Biochemist: The target is an AlpA family phage regulatory protein from a species of Aliiglaciecola.

Its sequence: MNVHLNQHETKVNFMERQIKIIKLCDVMSLSNLSKTCIYRRVQNQLMPPPFSLGGRAVGYYEHEIKGVLSAMAAGYSDKEIKSLVVSLIEKRKQAADAFVSSIAA

The starting minibinder: HMSIEELVRRLRELIEEGRRALREGDPEVERLNDEVIDVIFRIIAKTAVEPVSKELAEEFKRLLEEATRLAERVEEARRRNQ

A model of the two together, with the target as the first chain:
Amino acid sequence: MNVHLNQHETKVNFMERQIKIIKLCDVMSLSNLSKTCIYRRVQNQLMPPPFSLGGRAVGYYEHEIKGVLSAMAAGYSDKEIKSLVVSLIEKRKQAADAFVSSIAA
Amino acid sequence: HMSIEELVRRLRELIEEGRRALREGDPEVERLNDEVIDVIFRIIAKTAVEPVSKELAEEFKRLLEEATRLAERVEEARRRNQ
Repeated sequence: MNVHLNQHETKVNFMERQIKIIKLCDVMSLSNLSKTCIYRRVQNQLMPPPFSLGGRAVGYYEHEIKGVLSAMAAGYSDKEIKSLVVSLIEKRKQAADAFVSSIAA
Repeated sequence: HMSIEELVRRLRELIEEGRRALREGDPEVERLNDEVIDVIFRIIAKTAVEPVSKELAEEFKRLLEEATRLAERVEEARRRNQ
């Protein structure tokens, strides 16, 4: 694991923290999946869920969508993809609620 | 602006309309199924930032199961029409 981290970290550094929020139509375009297929995947924890952009608008993190699509292309099982999606959701919560977490602790 | 409770009521109505449309062979079933999915995504996004009662959460969970079954039946009907 640690021997390979330098190559992995290098790839992450090149793709450095591009926080890009995309809409459902962009998810459909990136994946070539129908709206119904994306809905079923979100319901089965096989795709990251949308989050609020304020008001009625919803969005997705592009890096999360691309990460799941890459795992699918690499032949990850549904169980492995569900684990990835759960981890992504937890990371959202930790980053967004850091202040709240410090108060609660 | 619609509350989570209002969105859940809308979702229930849309699913029932979709079931009727499916039974009657009404082509509106495709649009209704699309709208069901759109409302579901709005509810999911709102529940991430607003509290929801246990009762409302359980109703939403039940409706998600119903919406999934509707989507399956719509896809089956579409395949029969080739």

Structural biologist: All the structures, and every verdict on whether binding rises, falls or holds, are computed rather than measured.

Biochemist: Does the first candidate, I37→A + D38→E + A67→R + E72→D, strengthen binding to the target?

Structural biologist: No, predicted binding gets weaker. These changes fall in the binder's helices 2 and 3, but neither design docks convincingly, so contacts can't explain the drop. The starting sequence remains our template.

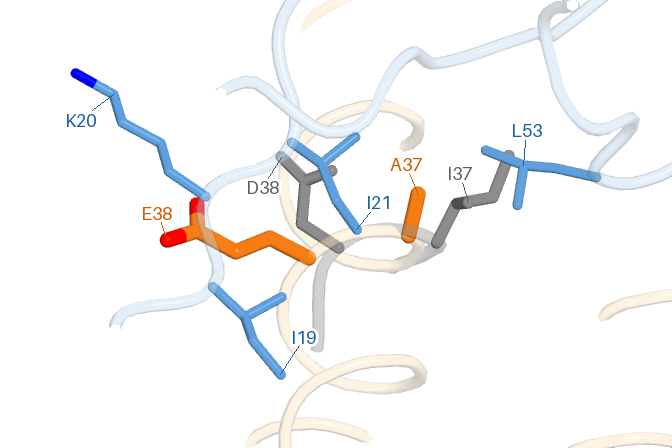
Binder changes I37→A + D38→E near target I19, K20, I21 and L53, with the old binder laid onto the new pose, old side chains gray, new ones orange and target residues blue. In every panel, a dashed line is a polar contact in that particular model; the discussion ignores those that don't recur across predictions.

Biochemist: Should I expect N33→K + D38→P + F41→W + A45→V to leave binding intact, or alter it?

Structural biologist: Expect it to worsen. Again there is no reliable placement on the target. All four changes are in helix 2, which proline could disrupt, though that is only an inference.

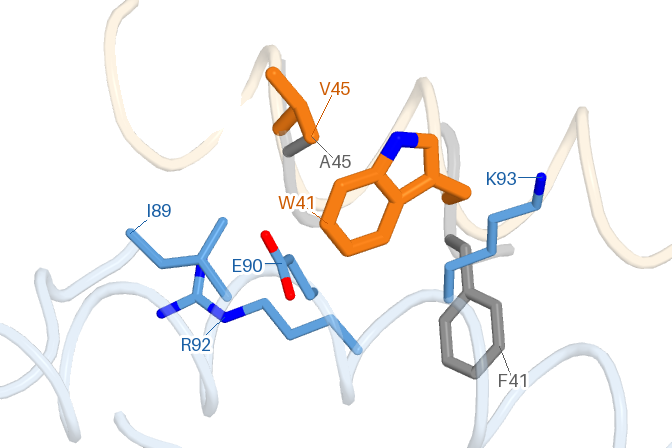
Binder changes F41→W + A45→V near target I89, E90, R92 and K93, with the old binder laid onto the new pose.

Biochemist: After L7→R + E72→D, how well does it bind?

Structural biologist: Far better, by prediction, and this becomes the template. The binder now has a well-defined position. In helix 3, D72 keeps glutamate's charge on a shorter side chain and forms a salt bridge with target R40. In helix 1, R7 just grazes target G55. This candidate alone can't divide the credit.

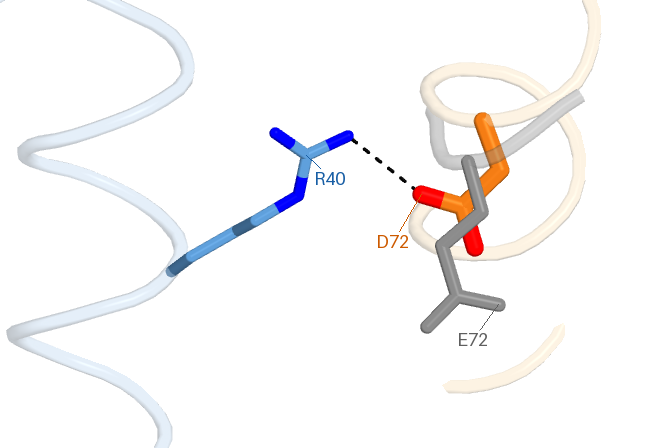
Binder change E72→D beside target R40.

Biochemist: Does I40→Y + A45→E strengthen binding?

Structural biologist: No, predicted binding gets far weaker, and the docking becomes uncertain. In the template's helix 2, I40 rests against target Y39, and A45 against target F51 and S52. A bulkier ring or a charged glutamate may fit poorly in those places.

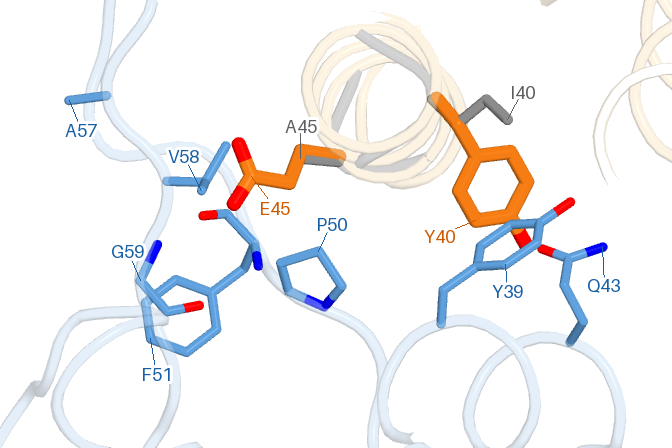
Binder changes I40→Y + A45→E, laid onto the template's pose near target Y39, Q43, F51 and V58.

Biochemist: Should I expect D34→E + A45→P + L64→Y + D72→E to preserve binding, or shift it?

Structural biologist: Expect a large shift for the worse, with no dependable pose. In the template, D34 and D72 pair with target K35 and R40, while L64 lies against target Q43 and makes a backbone hydrogen bond to target Y39. Longer acids might misalign the salt bridges, tyrosine might crowd its neighbours, or proline might distort helix 2.

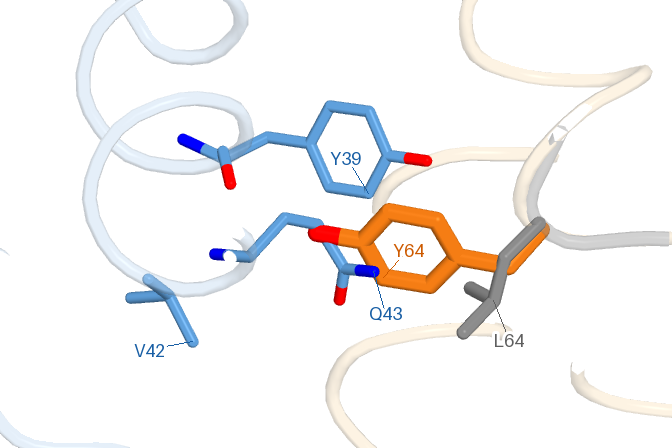
Binder change L64→Y, laid onto the template's pose near target Y39, V42 and Q43.

Biochemist: How well does it bind after A71→I?

Structural biologist: Better, in the prediction, so I71 joins the template. Alanine at this helix 3 position hardly reaches target T36 and R40, whereas isoleucine packs against target T36 and Y39. The larger hydrophobic side chain plausibly fills spare room. The gain comes even though binder I37 loses its packing with target T36, and binder L64 loosens from target Y39 and Q43.

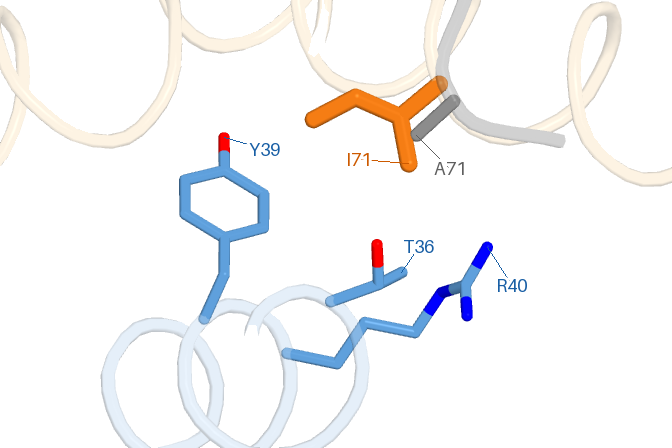
Binder change A71→I among target T36, Y39 and R40.

Biochemist: Does R7→W + F41→V + A45→V + E75→D tighten binding?

Structural biologist: No, computed binding is much weaker, and the binder can't be placed reliably. The template's F41, in helix 2, nestles among target L24, I38, Y39, V42 and P50, a hydrophobic patch that valine probably underfills. But the candidate also enlarges A45 and replaces both R7, which hydrogen-bonds to the target's G55 backbone, and E75, which pairs with target R40.

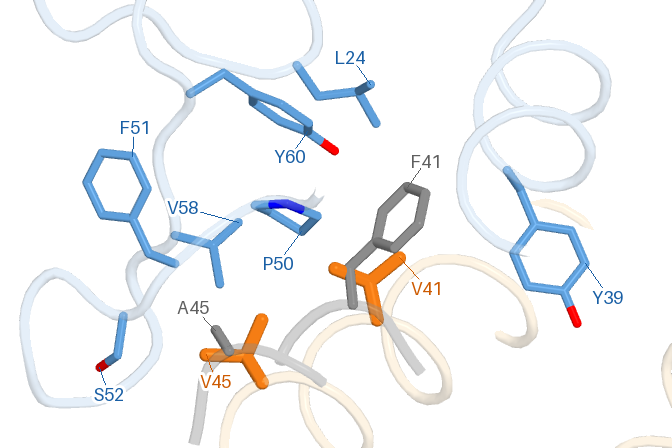
Binder changes F41→V + A45→V near target L24, Y39, P50, F51 and S52.

Biochemist: Would N33→H + R42→E + A48→Q + L64→Q leave binding intact, or alter it?

Structural biologist: It is predicted to improve, and all four changes carry forward. In helix 2, R42 hydrogen-bonds to the backbone of target R56 but puts two positive charges together; E42 makes a salt bridge with that arginine instead. The other positions go from little or no contact to hydrogen bonds: H33 to target T36, Q48 to the target's P50 backbone, and Q64 to target Q43.

Meanwhile binder E75 trades its bridge with target R40 for a hydrogen bond to target T36, and binder R7 comes near the like-charged target R56. Better polar matching is a reasonable explanation, though no single change is isolated.

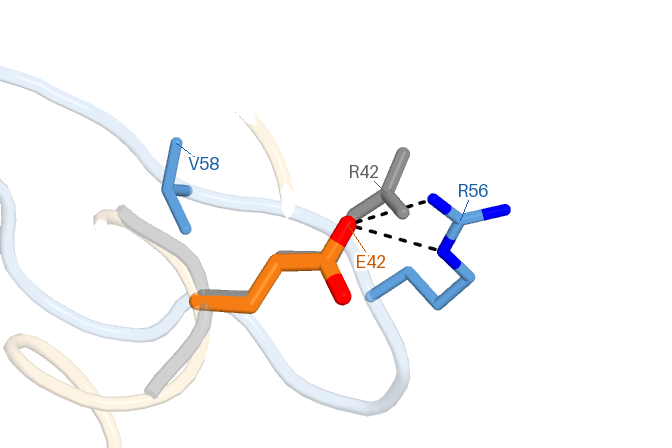
Binder change R42→E beside target R56 and V58.

Biochemist: After reverting with R7→L, how well does it bind?

Structural biologist: About as well as before, by prediction, so the template keeps R7. Leucine gives up the hydrogen bond to target G55 but removes a positive charge near target R56, and binder A45 picks up target V58. Those effects may cancel. This also suggests that D72 matters more in the earlier pair, although the background now differs.

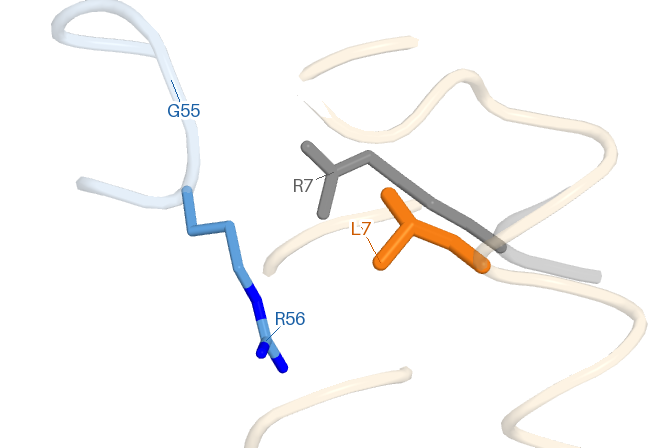
Binder change R7→L beside target G55 and R56.

Biochemist: Does M2→I + D38→L + F41→M + E42→A strengthen binding?

Structural biologist: No, modelled binding gets weaker. Removing the two acids from helix 2 costs the salt bridges to target K35 and R56. M41 still meets target Y39, V42 and P50, but loses the ring's packing with L24 and I38. Either kind of loss could matter. Binder position 2, in a loop, makes no lasting contact as either methionine or isoleucine.

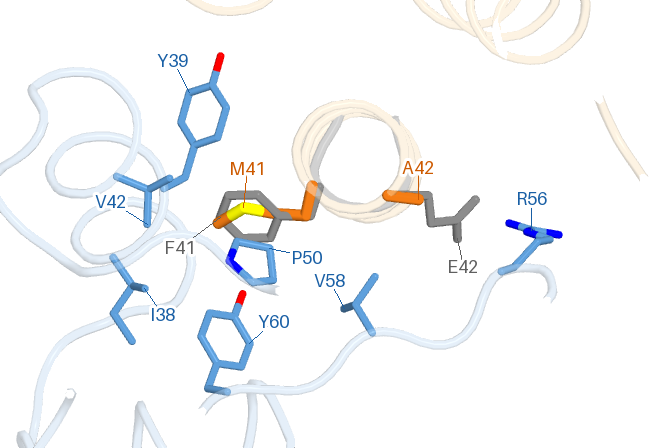
Binder changes F41→M + E42→A near target I38, Y39, V42, P50 and R56.

Biochemist: Should I expect binding to hold or move with R7→K + E35→L + A45→E + D72→E?

Structural biologist: Expect it to fall sharply, with the docking unresolved. Glutamate again replaces the small A45 beside target F51 and S52, and the acid facing target R40 is again lengthened. Both are suspects, but I can't separate them from the changes at binder positions 7 and 35, near the target's G55–R56 loop.

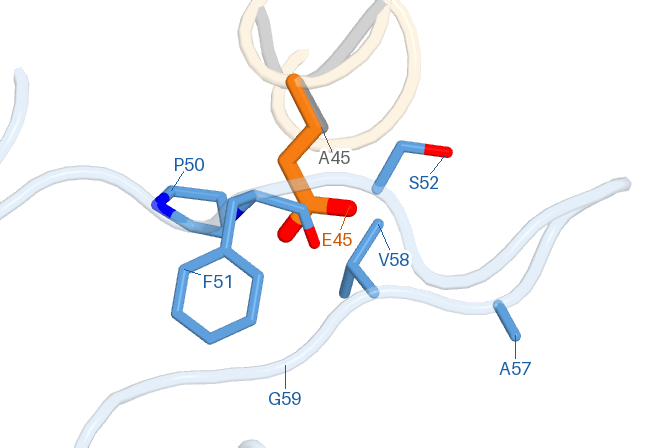
Binder change A45→E, laid onto the template's pose near target P50, F51, S52 and V58.

Biochemist: After E35→L + I71→Y, how well does it bind?

Structural biologist: Far less well, according to the prediction. Y71 lies against target T36 and R40 instead of Y39, and the hydrogen bonds from binder H33, Q64 and T68 to target T36, Q43 and Y39 disappear. The large ring may nudge the helices out of position. L35 loses only a faint contact with target R56, but can't be cleared of blame.

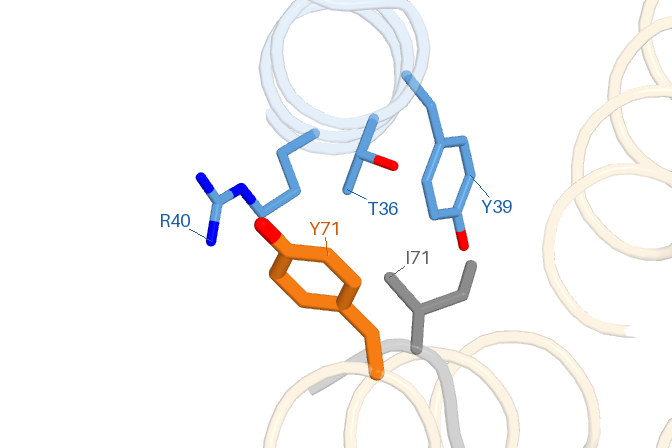
Binder change I71→Y among target T36, Y39 and R40.

Biochemist: Does D34→G + I44→A + K46→A + E75→S make binding stronger?

Structural biologist: No, it is predicted to weaken. Trimming I44 and K46 removes light contacts around target P50 and S52, while G34 still skims target K35 and may make helix 2 floppier. S75 hydrogen-bonds to target R40 in place of T36. Binder R7 and V49 gain some packing, but Q48 and Q64 lose their hydrogen bonds, so peripheral residues may help position their neighbours.

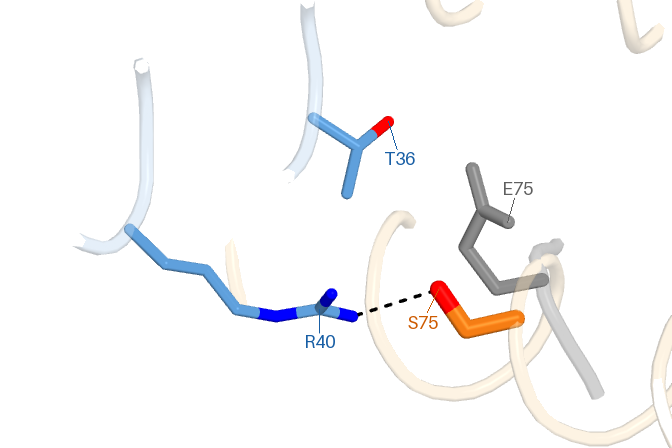
Binder change E75→S beside target T36 and R40.

Biochemist: Would E35→Q + I37→M + V39→I + F41→Y leave binding as it is, or shift it?

Structural biologist: The predicted shift is large and for the worse. Y41 gains a hydrogen bond to the target's Y39 backbone but stops packing against target I38 and V42, perhaps because accommodating the hydroxyl moves the ring. M37 adds contact with target T36, while Q35 and I39 lose touch with target R56. Binder R7's bond to target G55 and binder E42's bridge to target R56 also go, so these mild-looking helix 2 changes together reach well beyond their own positions.

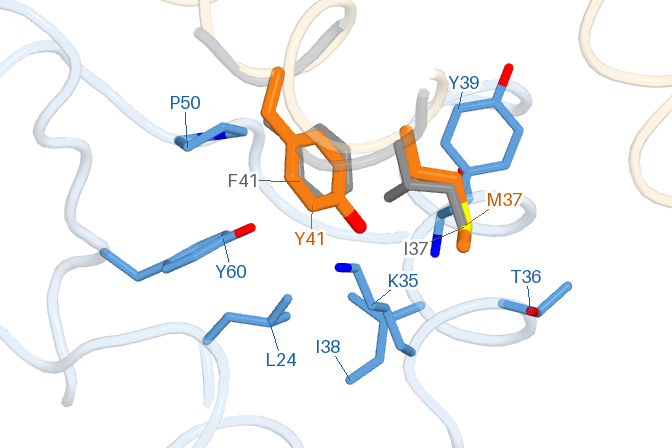
Binder changes I37→M + F41→Y near target L24, K35, T36, I38, Y39 and P50.

Biochemist: How well does it bind with R7→V + E35→L + I40→T + A45→F?

Structural biologist: Much less well, the prediction says, and no clear binding arrangement emerges. Threonine offers target Y39 less hydrophobic surface than I40 does, and phenylalanine may be too big for alanine's place against target F51 and S52. With binder R7 and E35 also replaced, the cause stays open.

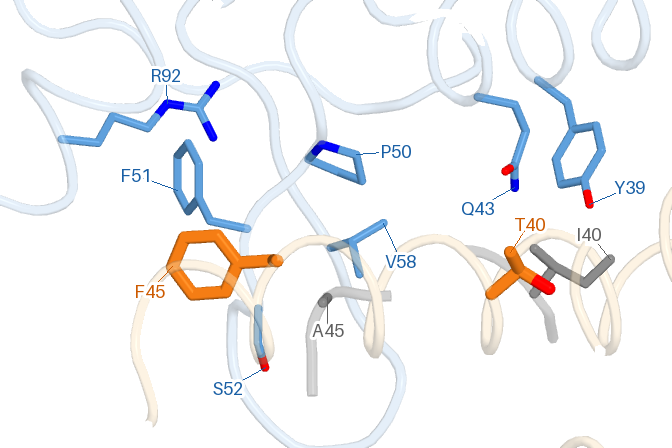
Binder changes I40→T + A45→F near target Y39, Q43, F51, S52 and V58.

Biochemist: Does K46→R strengthen binding?

Structural biologist: No, predicted binding stays about the same, and the template keeps K46. This helix 2 lysine brushes target S52 and G55, whereas arginine hydrogen-bonds to the G55 backbone. A bond at the rim may bring little because it competes with water.

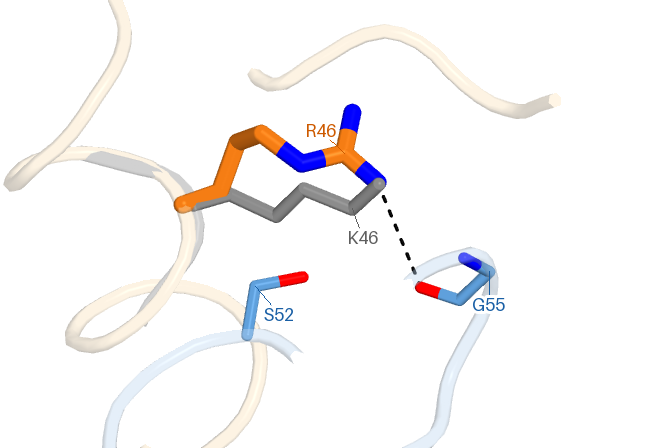
Binder change K46→R beside target S52 and G55.

Biochemist: Should I expect R7→H to leave binding intact, or alter it?

Structural biologist: Expect it to stay essentially intact, so the template stands. Like leucine, histidine only brushes target R56 and lacks the bond to target G55, which again seems dispensable. Binder R10 now brings its own positive charge near target R56.

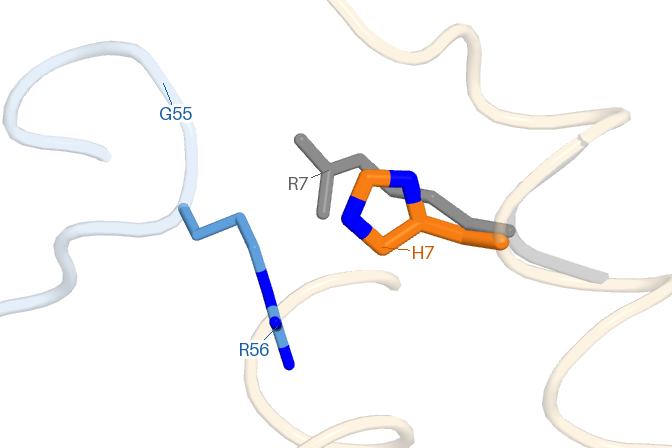
Binder change R7→H beside target G55 and R56.

Biochemist: Which design comes out best overall?

Structural biologist: The one carrying L7→R + N33→H + R42→E + A48→Q + L64→Q + A71→I + E72→D. It is predicted to bind far better than the start, with a confidently modelled interface.

Its sequence: HMSIEERVRRLRELIEEGRRALREGDPEVERLHDEVIDVIFEIIAKTQVEPVSKELAEEFKRLQEEATRLIDRVEEARRRNQ

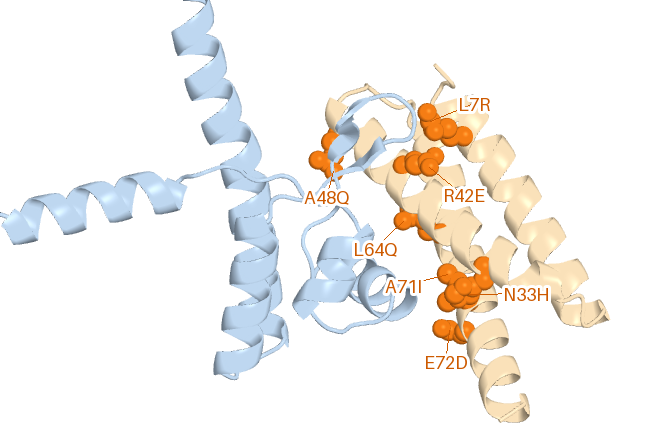
The whole final complex, with the target pale blue, the binder pale orange and side chains that differ from the start as orange spheres.

Biochemist: So what does this target want from a binder?

Structural biologist: The predictions favor a hydrophobic centre around target Y39, supplied by binder I37, I40, F41 and I71, with the phenylalanine also reaching target L24, I38, V42 and P50. Isoleucine at 71 has the cleanest support, since it helps as a lone change. Position 45 seems best left as alanine, against target F51 and S52.

Around that centre, they favor acids facing the target's positive charges: binder D38, E42 and D72 opposite target K35, R56 and R40. Polar side chains complete the edge, with binder H33 and E75 bonding to target T36, Q48 to the target's P50 backbone, Q64 to target Q43, and T68 to target Y39. Binder position 7 accepts arginine, leucine or histidine, and 46 accepts lysine or arginine.

The candidates predicted to suffer include those that replace F41 or A45, put tyrosine at 71, remove the acids at 38 and 42, lengthen D72 or put proline in helix 2. Each of those changes comes bundled with others, so treat them as likely hazards rather than proven causes.